Researcher: The binder, a nanobody, covers a patch of helix, strand and loop on a PaaI family thioesterase from Peribacillus tepidiphilus.

The target is: MQKASLQEIQDLLINLPNEDIEIIQNVVKKLVLNKDNKNTYIHKILGLEKEWRNDTLIMRMPITPLSHNTLGAVHGGIIATLLDTTMGTHANSSILPEQATVTVDLQIRYLKVANGKELTCKSRIIQKGKNIVVTEGKVLKEDGKVCAIATGSFFIIPKK

The starting binder is: QVQLQESGGGLVQAGGSLRLSCAASGSIFGIVSMGWYRQAPGKEREFVATITINRFTIYADSVKGRFTISRDNAKNTVYLQMNSLKPEDTAVYYCAVKRLEGVDPASGKVYWGQGTQVTVSS

In silico complex, binder last:
């Protein structure tokens, strides 16, 4: 870690408005909270947490201003990230330990404005083939309304 | 950390049966598959069978129809029923468990048991 980089960060922060500082604080908190796990940075910053209920994978994402689009709802690209992570992780649970999955396609239909405090993504495996896993996913608000649905294909590759 | 305890190995005549068990303990939340690999003397470790959290079963071609994998979720235990055993099945059998350490698919880590010897006499 470079000490000069910390001073540069401080200098940049001095002139930012409070709203930007609050976003930055949340990002820093997420990185600190998740410093010991192997999540990617985007998954750490989004605050993703997983839960298995039998054979359903559930992924929860808090809604923060970082994820907003220009209309104040969750950005469609962030919803896609939530879907891809949930569906891809579920696909990875259906293959051999020495294998991995990569996304081949992800088709999303955005149905309702995604707002509130938290989104929940649920994934189901539609078909497990020899080389491809097909899944479906949906994103729900806290009140159970569906904001988006998706299908996706994940190619099975060797790990390494 | 996940700790694995294997049991059920031993010596058996060709055509006989054995049942292997592997109990997982410790940080068991996040386990997405449990399975078995084997290594014969002078050979590389090879896949035998796995069962996923979604209850998909996958078998190596060499054991299909003879071996059956099953899982008791309440006990976090995987079983391998080995029937119609052949001398070629002689190996050390290793329990393998994959746990997702985070939310990312790449966060999967494989934990290995110490191994249990299976010897099939002709």

Modeller: Every structure and binding effect here is computed, not measured. Numbering runs sequentially along each chain, not by an antibody scheme. Mutated residues are the binder's, and the partners they touch are the target's. Each trial modifies the best design so far, the parent sequence.

Researcher: The first trial is K98S, G102H and V103I, in CDR3. K98 hydrogen-bonds to N92, G102's backbone bonds to K50, and V103 nestles among H43, L48 and M59. True or false: predicted binding weakens.

Modeller: True. No reliable pose emerges. Serine may fall short of N92, or the larger residues may crowd the loop.

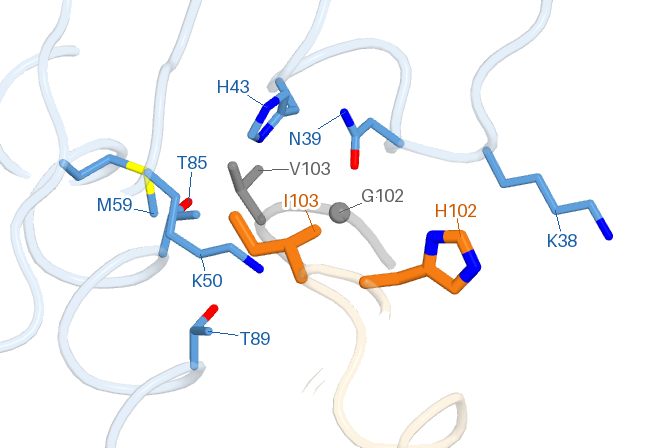
V103I and G102H near target H43, K50 and M59, with old side chains gray, new ones orange and target residues blue. Only one of the repeated predictions is pictured each time, with dashes for its possible hydrogen bonds; only those that persist from model to model count as bonds in the text.

Researcher: Next come N54H, F56H and K98I. Binder N54 hydrogen-bonds to H90 and D55's backbone, while F56 rests on S94, I125 and K128. Better binder or worse?

Modeller: Worse, as modelled, with an uncertain placement. Isoleucine cannot keep lysine's bond to N92, though either histidine could also be responsible.

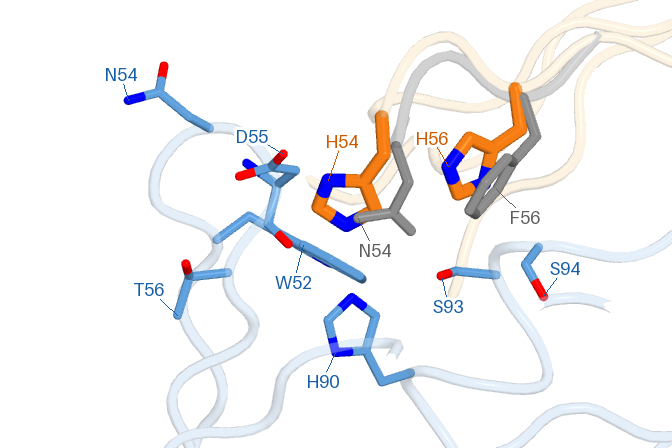
F56H and N54H, overlaid on the parent's pose, near target D55, H90 and S94.

Researcher: I53 lies against W52. If I53L and F56R were the only differences, would binding stay the same?

Modeller: No, it is predicted to decrease, and the pose is unresolved. Arginine may sit poorly beside the positive K128.

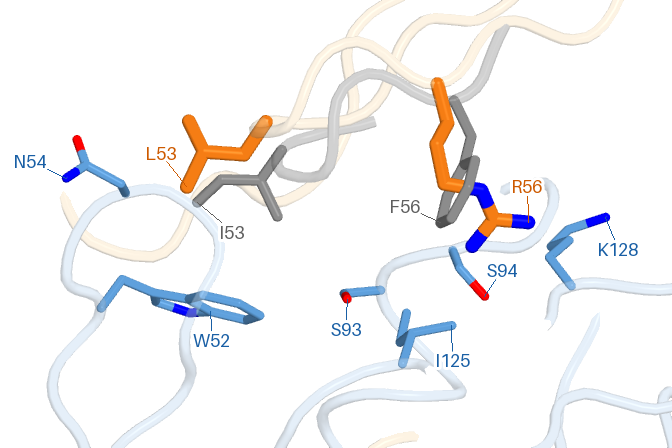
I53L and F56R, overlaid on the parent's pose, near target W52, I125 and K128.

Researcher: Take E101Q, P105M and V110Q. E101 has no steady partner, P105 touches T89 and N92, and V110 grazes P97. True or false: this binds less well.

Modeller: True, in the prediction. There is no dependable pose, but losing proline might loosen CDR3.

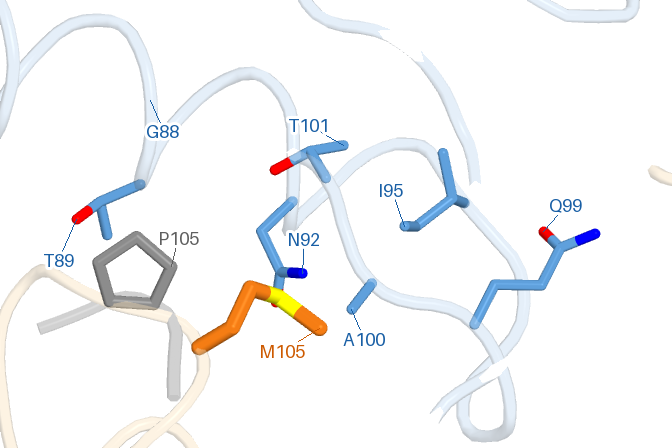
P105M, overlaid on the parent's pose, near target T89 and N92.

Researcher: What about I53R, K98R and V103S, at the contacts with W52, N92 and the hollow by H43? Do they help or hurt?

Modeller: They help predicted binding, and all three carry forward. R53 still lies on W52. R98 keeps N92 and P97 and adds hydrogen bonds to the backbones of N92 and I95. S103 trades valine's packing for a hydrogen bond to H43, while binder D104 leaves H43 and F56 leaves S94. Arginine's extra donors plausibly contribute, but no mutation is isolated.

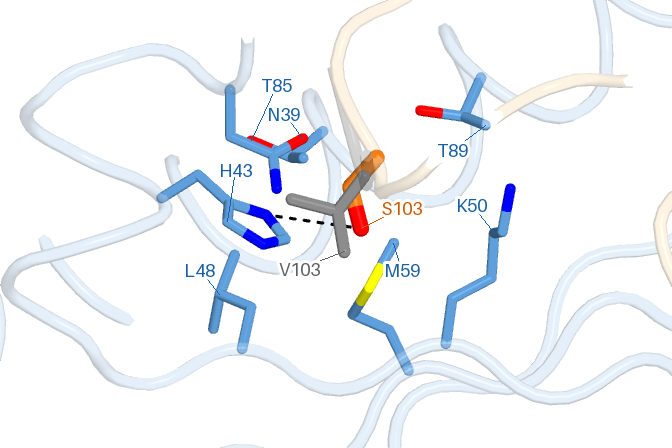
V103S near target N39, H43 and M59.

Researcher: V32 touches W52 and S93, binder N54 bridges D55 and H90, and S103 bonds to N39 and H43. Would V32T, N54L and S103T leave binding unchanged?

Modeller: No, the computed binding falls sharply, with no convincing pose. Leucine cannot form asparagine's side-chain hydrogen bonds, which may be part of it.

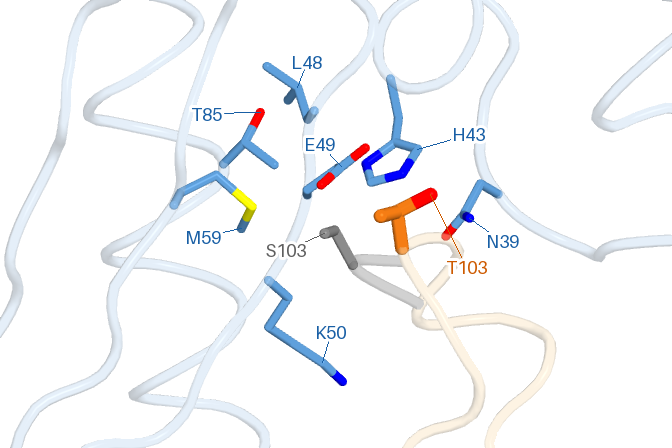
S103T, overlaid on the parent's pose, near target N39 and H43.

Researcher: Now R98W, E101L and S107I. R98 bonds to N92 and I95, E101 brushes N39 and K50, and S107 brushes K38. True or false: binding suffers.

Modeller: True, it is predicted to be far weaker. W98 lies against N92, I95, L96 and P97, I107 meets K38, and L101 only skims N39. The added packing apparently cannot replace arginine's hydrogen bonds.

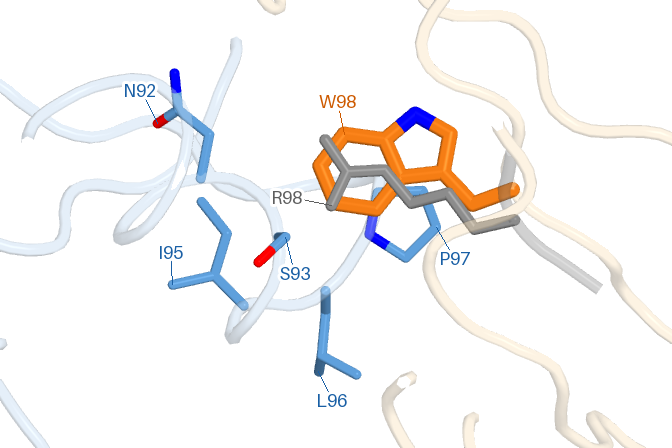
R98W near target N92, I95 and P97.

Researcher: R53L changes the residue on W52, alongside E101W and S107Y at those same light contacts. Better or worse?

Modeller: Much worse, by prediction, and the placement is doubtful. Two large rings may disturb CDR3, though L53 appears in an earlier setback too.

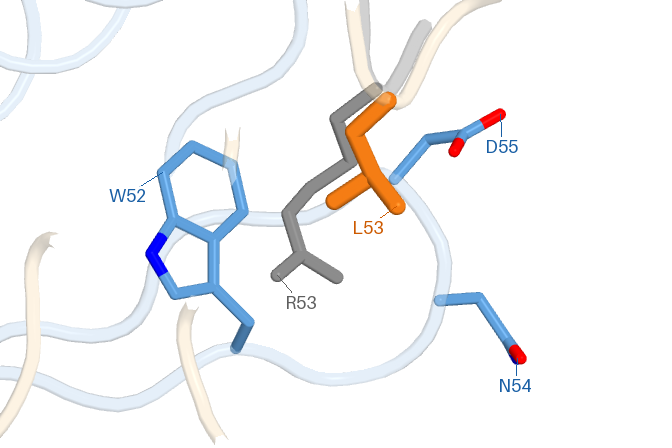
R53L near target W52, N54 and D55.

Researcher: Suppose only V32I, N54G and V110T differ, where the parent touches W52, H90 and P97 respectively. Does binding hold steady?

Modeller: No, it is expected to drop steeply. No pose is trustworthy, but glycine, like leucine, has no side chain able to bond to H90 or D55.

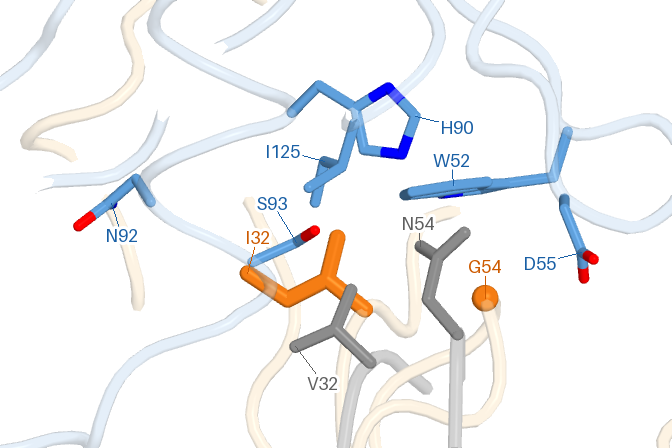
V32I and N54G near target W52, D55 and H90.

Researcher: Consider F56K, R98L and P105S. F56 rests on I125 and K128, R98 bonds to N92 and I95, and P105 touches N92. True or false: the parent binds better.

Modeller: True, by a wide predicted margin. The variant has no settled pose. It gives up a ring, hydrogen-bond donors and a rigid proline together, so any could matter.

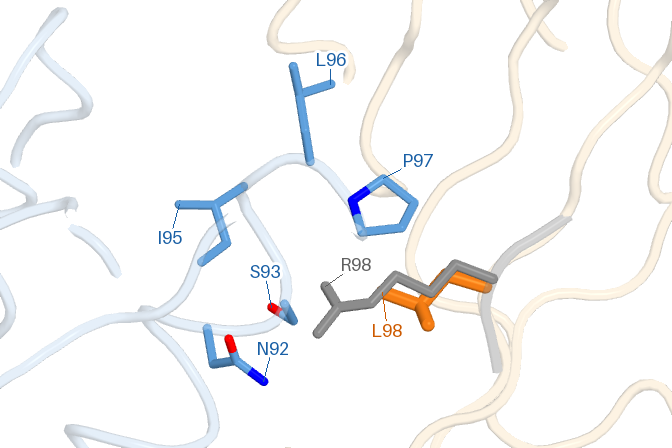
R98L, overlaid on the parent's pose, near target N92, I95 and P97.

Researcher: Then T52I, F56M and D104V. T52 touches S94, F56 covers I125, and D104 skims K38, N39 and T40. Gain or loss?

Modeller: A large predicted loss, with the pose undetermined. Hydrophobic replacements may suit the polar neighbours of T52 and D104 badly.

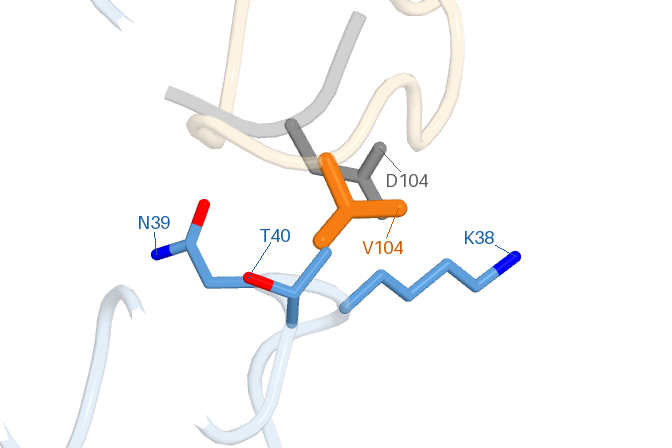
D104V, overlaid on the parent's pose, near target K38, N39 and T40.

Researcher: L100 touches S93, both it and G102 bond to K50 through their backbones, and A106 grazes N92. With L100I, G102D and A106D, would binding stay level?

Modeller: No, it is predicted to increase, and this becomes the parent sequence. I100 contacts K50, W52 and S93, and its backbone bonds to W52. D102's backbone bonds to N39, which S103 releases, while D106 only grazes N92. A better-seated loop, or acids near the target's lysines, may explain the gain.

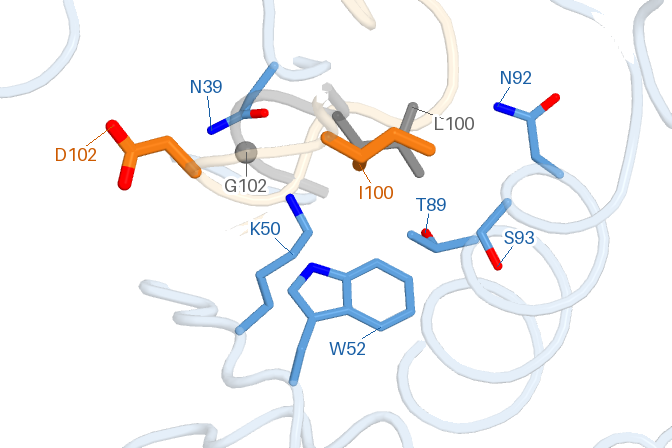
L100I and G102D near target N39, K50 and W52.

Researcher: In CDR1, F29 and G30 hardly reach W52. True or false: F29D and G30A weaken binding.

Modeller: False, modelled binding improves, and both are kept. They still hardly reach W52, so their own contacts don't explain it. Elsewhere, binder S103 gains contact with N37 and a backbone bond to K38.

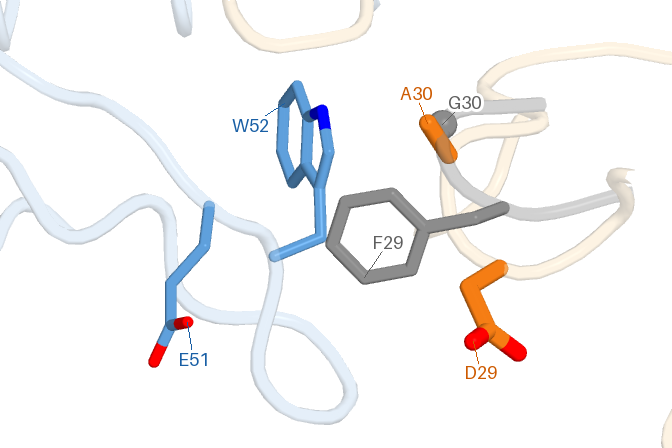
F29D and G30A near target E51 and W52.

Researcher: I58 sits on L96, D102 engages N39, E49 and K50, and D106 now touches T89. Do I58V, D102E and D106S make a better or worse binder?

Modeller: A far worse one, as predicted. E102 forms a salt bridge with K50, and the backbones of S106 and E101 bond to K159 and K50. But V58 loses L96, E102 loses E49, and S106 loses T89. The new polar links seemingly don't compensate.

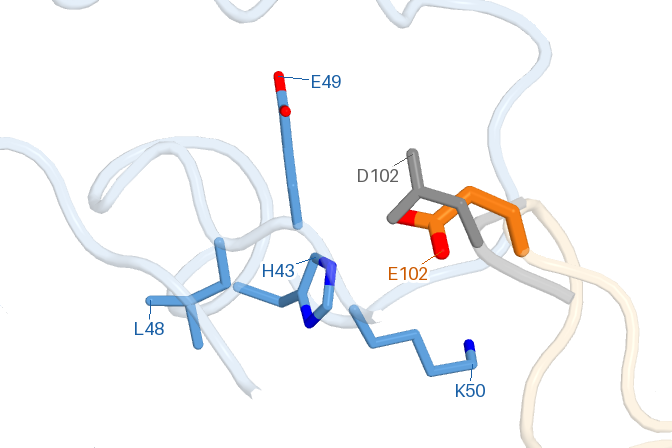
D102E near target E49 and K50.

Researcher: D29 and A30 skim W52, and R98 bonds to the backbones of N92 and I95. Would D29P, A30F and R98Y preserve binding?

Modeller: No, predicted binding declines heavily, with no credible pose. Tyrosine probably cannot reproduce arginine's bonds, although the CDR1 mutations may contribute.

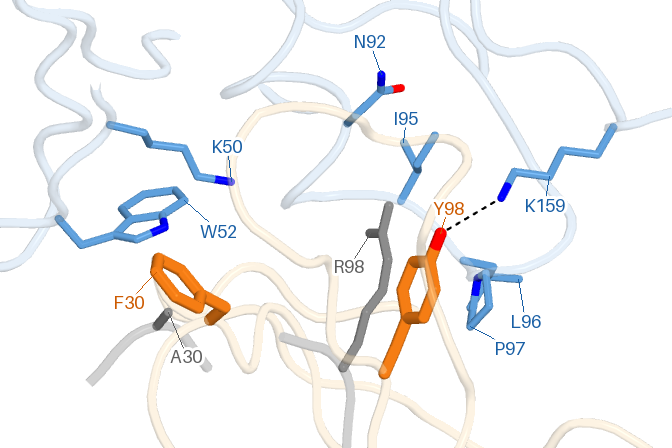
R98Y and A30F near target W52, N92 and I95.

Researcher: Which design is best overall?

Modeller: The one carrying F29D, G30A, I53R, K98R, L100I, G102D, V103S and A106D. It is predicted to bind far better than the start, with a confidently modelled interface.

Its sequence is: QVQLQESGGGLVQAGGSLRLSCAASGSIDAIVSMGWYRQAPGKEREFVATITRNRFTIYADSVKGRFTISRDNAKNTVYLQMNSLKPEDTAVYYCAVRRIEDSDPDSGKVYWGQGTQVTVSS

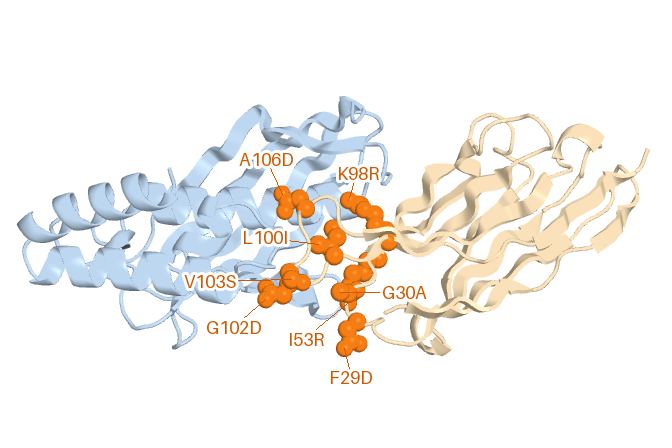
The whole final complex, with the target pale blue, the binder pale orange and the changed side chains as orange spheres.

Researcher: What does this target want from a binder?

Modeller: The predictions favor arginine at binder position 98, donating hydrogen bonds to the target's backbone at N92 and I95, and asparagine at 54, bridging target D55 and H90. Binder V32, R53 and I100 gather around target W52. Binder F47, T50 and I58 cover L96, F56 covers I125 and K128, and Y37 bonds to E98.

In CDR3, they favor short polar residues, D102, S103 and D104, whose backbones bond to target K38, N39 and K50, followed by P105 and D106. They disfavor uncharged replacements at 98, replacing binder N54 or F56, shortening I58, and bulky hydrophobic residues at 101 and 107. Because mutations always come in groups, each of these single-position preferences remains an inference.